The target was a histidine phosphatase family protein.

Target sequence: MTDIWLVRHGEAAAAFDQDTDPPLSDLGREQATESAECLSRCVPDDARLLTSPKLRAIQTGEPFAALRKSALDIDRRFIELPSPGALTARKDWIQRVLKGRWSELPESVHDWQHDIVATIQAFQTPTVIFSHFLVINTVAAYMSGEDKVLQCLPANGSVHHLRVDEGSWQWVERGEMLQSV

Starting minibinder sequence: QKNKDVKLTKEDEELIKLIEELGKDIFPGVKLSMKELINILFGDTLNDLYNDGIIDKDSLERFRKRYYN

This is the structural model for those sequences.
């Protein structure tokens, strides 16, 4: 039985002077502090701390890592689903992905999903993962058995706690969601 | 607060309209700000629009001032 916490990174800055990987905004830094306080109440002392390689995810994990005096290790398997660069292809991709079904997406998406699920299944230590919107959605889809891509709208900095026991995956507590109107 | 004074170009407005149409299509019944829409649709950052060549630096700065303050 292994406890896993998935965190959506805090809000990224629109930093004009950054190259391709902006840092957290001021709000994002507040969200990271709040995430760390949430994690400190429930995460055991021996937990591993993993992050996507994006600076916004790394910086979301830094407050909690500092509280625990723990390393924050990069794991590229928890990076957000890649998108095409050209606007026309990007529009079609966004609609195909976010309105679509996992089973109808390309093999590269299935490989991305499989790597995430297989990695989480293999953990034998409580693990915190600072990651992204669609990573949380693919875990939710795996757990629900539903094929639609968009399972939930996790808010920036939200903490989603699941428990894995011999291939049985259970939500312990879902994090904050973006408000439906 | 200077974001309300930022004048968008016609090209900027066409992209914003496209993003709003995508948001209505994908998230019916969900109220999301332009910032939230950009951040969900384009890899969690405004800078990805610039890095992918969808907007230039001037558009990036206008969108930052208009929507990210």
């Amino acid at each position: 039985m292994t406890d896993i916490w998935l965190v959506r990174h805090g809000e990224a800055a629109a930093a004009f002077d950054q190259d391709t990987d902006p840092p957290l905004s001021d709000l994002g830094r507040e969200q990271a502090t709040e995430s760390a306080e949430c994690l400190s109440r429930c995460v055991p002392d021996d937990a591993r701390l993993l992050t996507s390689p994006k600076l916004r995810a790394i910086q979301t994990g830094e407050p909690f890592a500092a509280l625990r005096k723990s390393a924050l290790d990069i794991d590229r398997r928890f990076i957000e689903l890649p998108s095409p660069g050209a606007l026309t292809a990007r529009k079609d991709w966004i609609q195909r992905v976010l309105k679509g079904r996992w089973s109808e997406l390309p093999e590269s998406v299935h490989d991305w999903q499989h790597d995430i699920v297989a990695t989480i299944q293999a953990f034998q230590t409580p693990t915190v993962i600072f990651s992204h919107f669609l990573v949380i959605n693919t875990v939710a889809a795996y757990m629900s058995g539903e094929d639609k891509v968009l399972q939930c709208l996790p808010a920036n900095g939200s903490v989603h706690h699941l428990r894995v026991d011999e291939g049985s995956w259970q939500w312990v507590e879902r994090g904050e969601m973006l408000q439906s109107v | 607060q200077k974001n309300k004074d930022v004048k968008l170009t016609k090209e900027d407005e066409e992209l914003i309209k496209l993003i709003e149409e995508l948001g209505k299509d994908i998230f019916p019944g969900v109220k999301l700000s332009m910032k939230e829409l950009i951040n969900i649709l384009f890899g969690d950052t405004l800078n990805d629009l610039y890095n992918d060549g969808i907007i230039d630096k001037d558009s990036l700065e206008r969108f930052r001032k208009r929507y990210y303050n």

Every structure and binding outcome described here was computed, not measured.

The first trial paired D44Q with E61L, and the thing to know is that together they greatly weakened predicted binding. The binder's loop residue D44 had formed a salt bridge with target R8 and a hydrogen bond to H9, while E61, in binder helix 4, had rested against target F16. The variant could not be placed reliably, and neither mutation could be blamed alone.

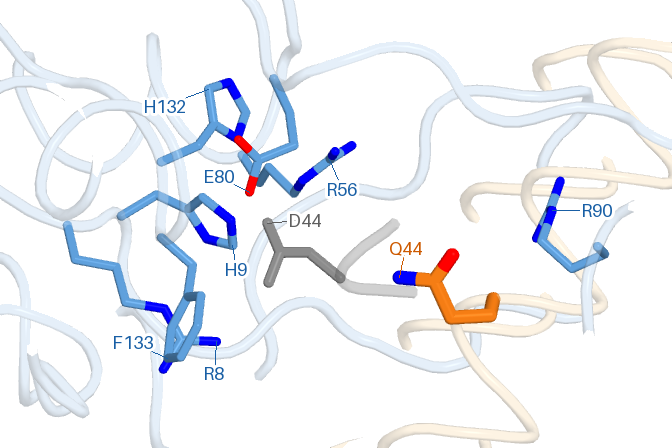
D44Q, laid onto the earlier design's pose near target R8, H9 and R56, with the old side chain gray, the new one orange and target residues blue. Throughout, dashed lines are the polar contacts of just the one model drawn; the discussion ignores those that don't recur across predictions.

Next came I26E, in helix 1, and the verdict was a large predicted loss. The isoleucine had lain against target L98 and K99, whereas the glutamate variant had no dependable docking position. Pushing a charge against the leucine probably cost more than the nearby lysine could repay.

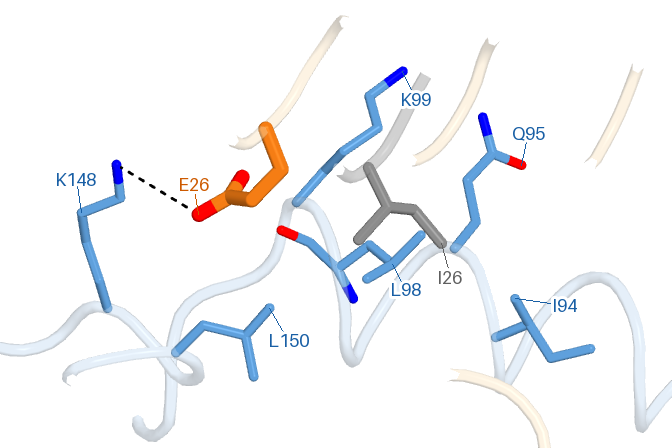
I26E beside target L98, K99 and L150.

Binding was evaluated for the loop mutation K31I, which was predicted neither to help nor to hurt. The lysine had leaned on target V181, while isoleucine only grazed Q179, and binder D44 picked up a salt bridge to target R56. The lysine's contact seemed dispensable, but the starting design stayed.

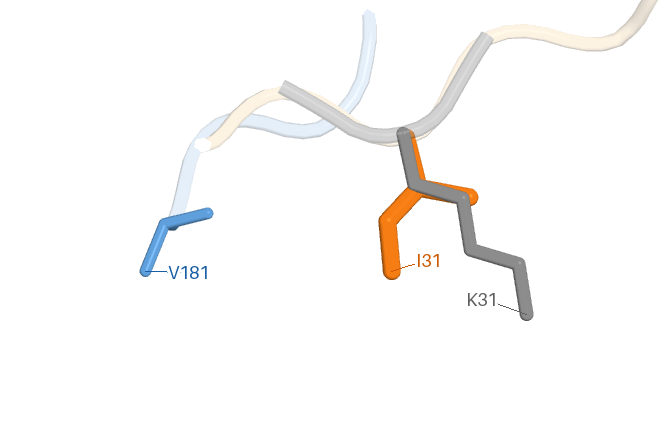
K31I next to target V181.

Versus the best design so far, the double mutant D25K and I40M was predicted to bind far worse. In helix 1, D25 had made a salt bridge with target K99 and a hydrogen bond to Q95; in helix 2, I40 had sat against target F133. No trustworthy pose emerged. Repulsion from K99 or a poorer fit at F133 could have been responsible, but the trial did not separate them.

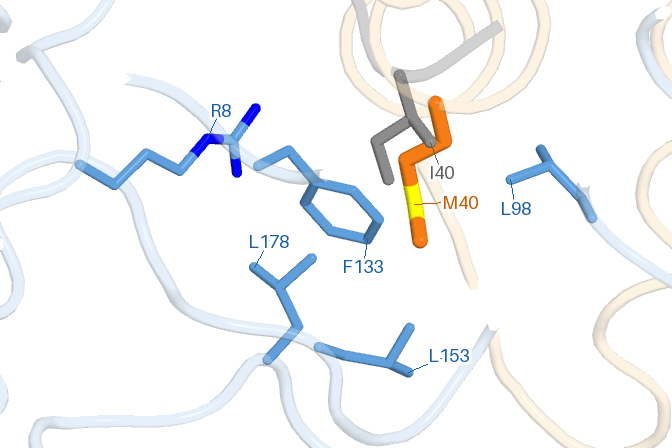
I40M, laid onto the earlier design's pose, among target L98, F133 and L153.

What mattered about F42N, in helix 2, was that it weakened the modelled interaction. The phenyl ring had covered target R90 and I94. Asparagine hydrogen-bonded to R90 but gave up the packing, and binder N47 lost its hydrogen bond to the backbone of target A15. A small polar group was apparently poor compensation for a broad nonpolar face.

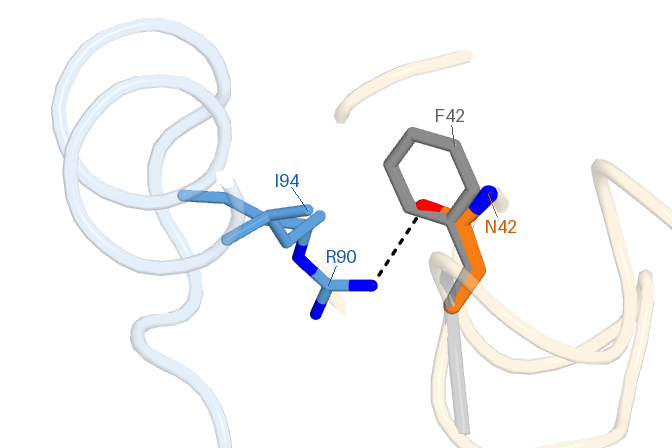
F42N with target R90 and I94.

For the loop mutation V30Y, the verdict was a predicted gain. Valine had reached only target L153, while tyrosine kept that contact and extended to Q179 and S180. The larger ring probably covered surface that valine had left open. V30Y was carried forward.

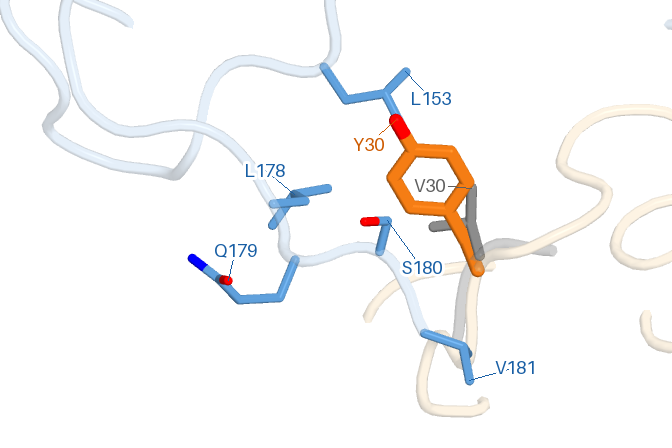
V30Y near target L153, Q179 and S180.

Binding was then evaluated for D5N with K35P, a pair that helped in the prediction. Binder loop position 5 had no lasting contact before or after. In helix 2, proline still touched target E11, without the lysine's salt bridge. Nearby, the polar network shifted: binder D44 let go of target R8 and H9, binder E36 and N39 engaged R8 through a salt bridge and a hydrogen bond respectively, and the backbone of binder F42 hydrogen-bonded to target S83. That rearrangement may explain the gain, though neither mutation was tested alone. Both were kept.

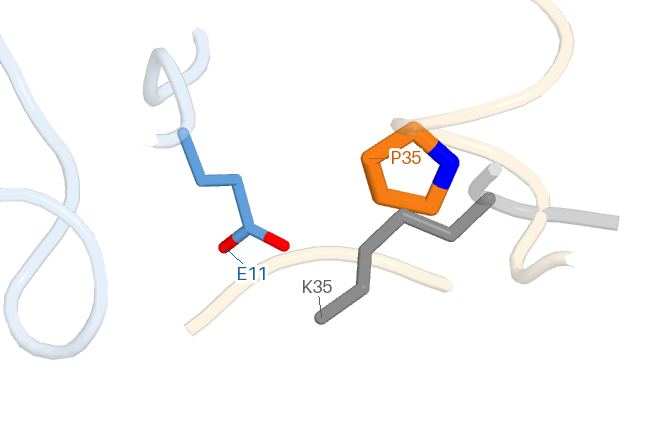
K35P beside target E11.

Compared with this new best design, D52L in helix 3 was expected to bind about equally well. Leucine stayed against target G85 but gave up the salt bridge to R90, and binder K31 slipped off target V181. That bridge seemed to matter little on balance, and the mutation was not adopted.

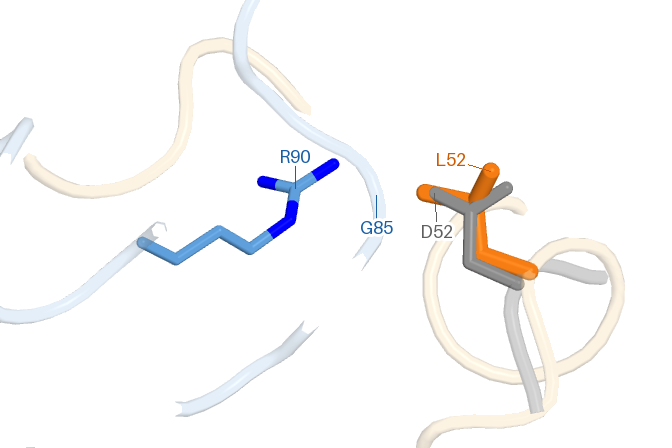
D52L with target G85 and R90.

The thing to know about the loop mutation T45W is that it sharply weakened the predicted interaction. Threonine had fitted against target P22 and R56, whereas tryptophan lay on T20 and P22. Binder D44 switched its salt bridge from target R90 to R56, and the backbone of binder F42 switched from target S83 to R90. The bulky indole probably displaced this stretch of the binder.

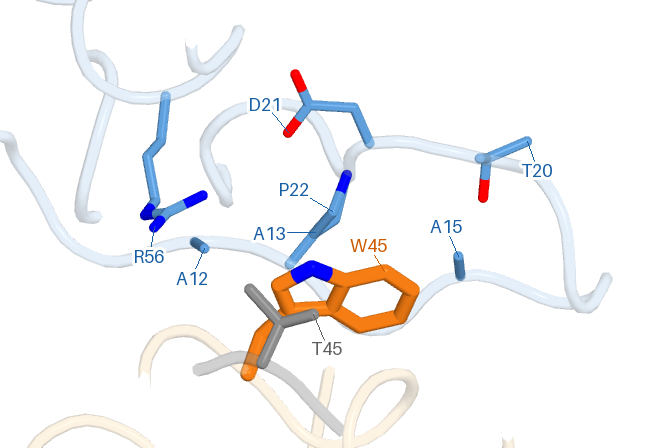
T45W among target T20, P22 and R56.

On D25W, in helix 1, the computed verdict was a loss. Tryptophan lay against target Q95 and K99 and made a backbone hydrogen bond to K99, but the salt bridge was gone, and binder L15 and L18 came away from target L87. An acid seemed to suit this position, consistent with the earlier pair containing D25K.

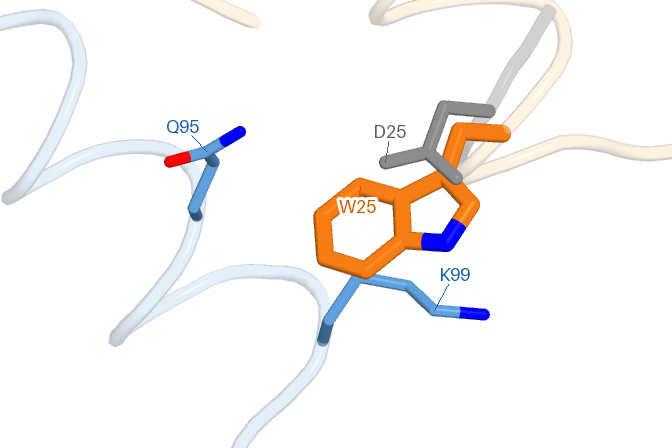
D25W alongside target Q95 and K99.

When N39D in helix 2 was evaluated, it improved predicted binding. The hydrogen bond to target R8 became a salt bridge, although binder L18 lost touch with target L87, and binder I54 with target R90. Aspartate has nearly the same shape as asparagine, so it probably added attraction to the arginine without needing more room. N39D was carried forward.

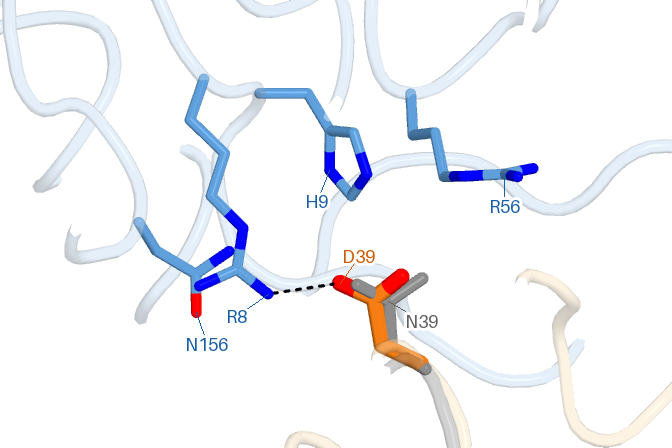
N39D near target R8, H9 and R56.

Against the best design so far, V6E with L15F came out about level in predicted binding. Neither loop residue V6 nor L15 in helix 1 had a persistent target contact by then. The glutamate found none either, and the phenylalanine merely brushed target L87, so both likely sat too far out to matter. Neither was kept.

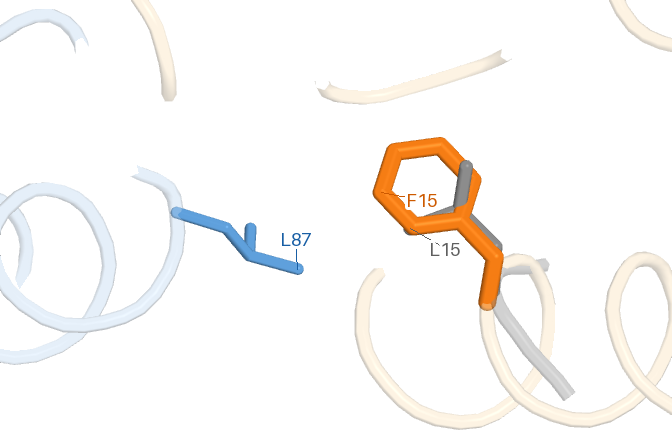
L15F beside target L87.

The main point about L46K, in helix 3, was that it greatly weakened modelled binding. Leucine had rested on target A14, while lysine moved to F16. Binder T45 lost its hold on target P22 and R56, and binder D44 left target R90 to pair with R56, which binder D39 also engaged. A long charged chain probably suited the small nonpolar patch poorly and unsettled the adjoining loop.

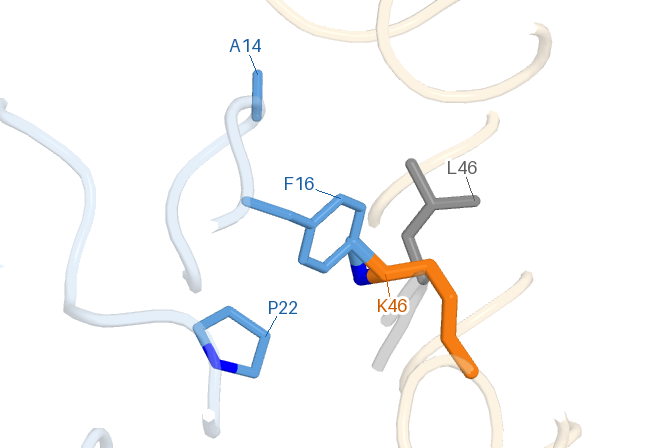
L46K with target A14, F16 and P22.

For F42Y, in helix 2, the verdict was a large predicted loss. Tyrosine kept both the packing against target R90 and I94 and the backbone hydrogen bond to S83, so the contacts did not explain the result. The cost of burying a hydroxyl was one possibility.

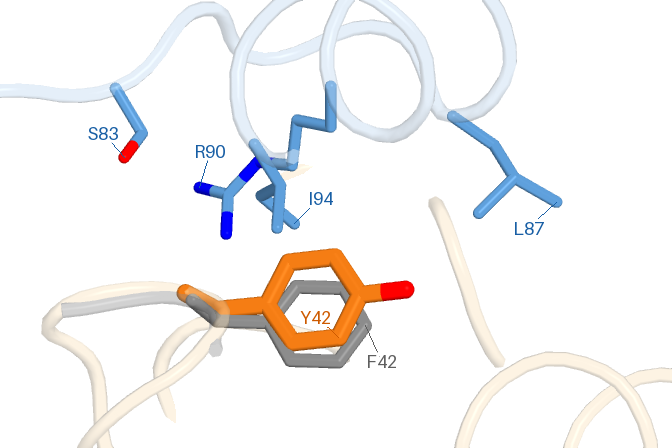
F42Y among target S83, R90 and I94.

Binding was evaluated for L22Q, in helix 1, and the prediction was that it hurt. Glutamine stayed against target Q95 and added a hydrogen bond to it, while binder I54 regained contact with target R90. Those contacts offered no clear reason for the loss, though an amide may gain little from a hydrogen bond it could also make with water.

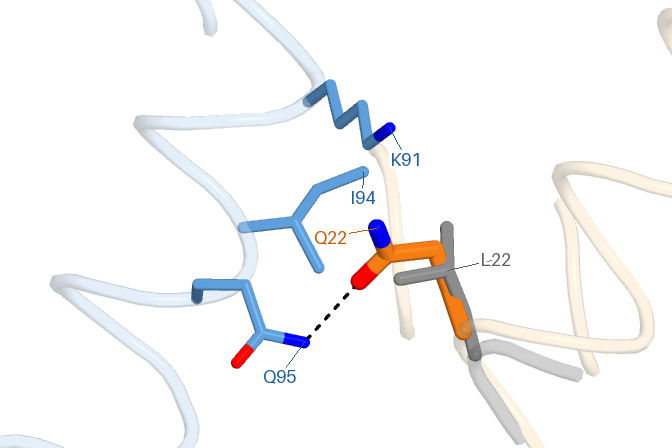
L22Q near target K91, I94 and Q95.

The best design overall carried D5N, V30Y, K35P and N39D. It was predicted to bind far better than the starting design, with a confidently modelled interface.

Final sequence: QKNKNVKLTKEDEELIKLIEELGKDIFPGYKLSMPELIDILFGDTLNDLYNDGIIDKDSLERFRKRYYN

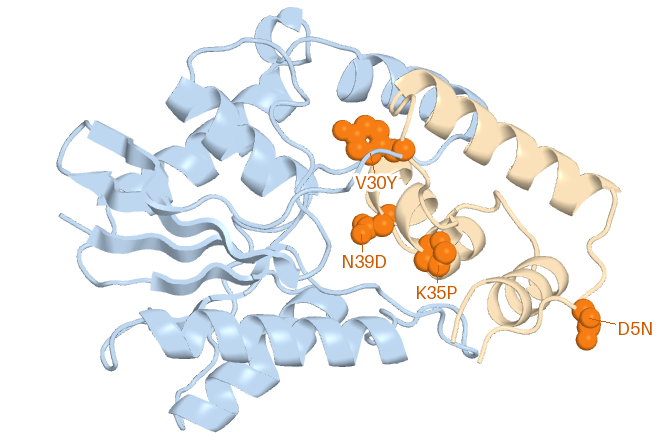
The whole final complex, with the target pale blue, the binder pale orange and the side chains changed by D5N, V30Y, K35P and N39D as orange spheres.

The predictions favored a binder that met the target's basic residues with acids. The clearest case was binder D39 against target R8, which also paired with binder E36, followed by binder D25 against target K99. Not every salt bridge counted: binder D52 could be replaced without apparent cost, and K35 gave way to proline in a favorable pair of mutations.

Elsewhere they favored well-fitted, largely nonpolar side chains on the binder: tyrosine at 30 across target L153, Q179 and S180, phenylalanine at 42 on target R90 and I94, isoleucine at 26 on target L98, and leucines at 22 and 46 on target Q95 and A14. Binder position 45 did better with compact threonine against target P22 and R56. The changes to avoid were charge at binder positions 26 or 46, tryptophan at 25 or 45, and added polarity at 22 or 42, where even a hydroxyl on the F42 ring was predicted to be costly.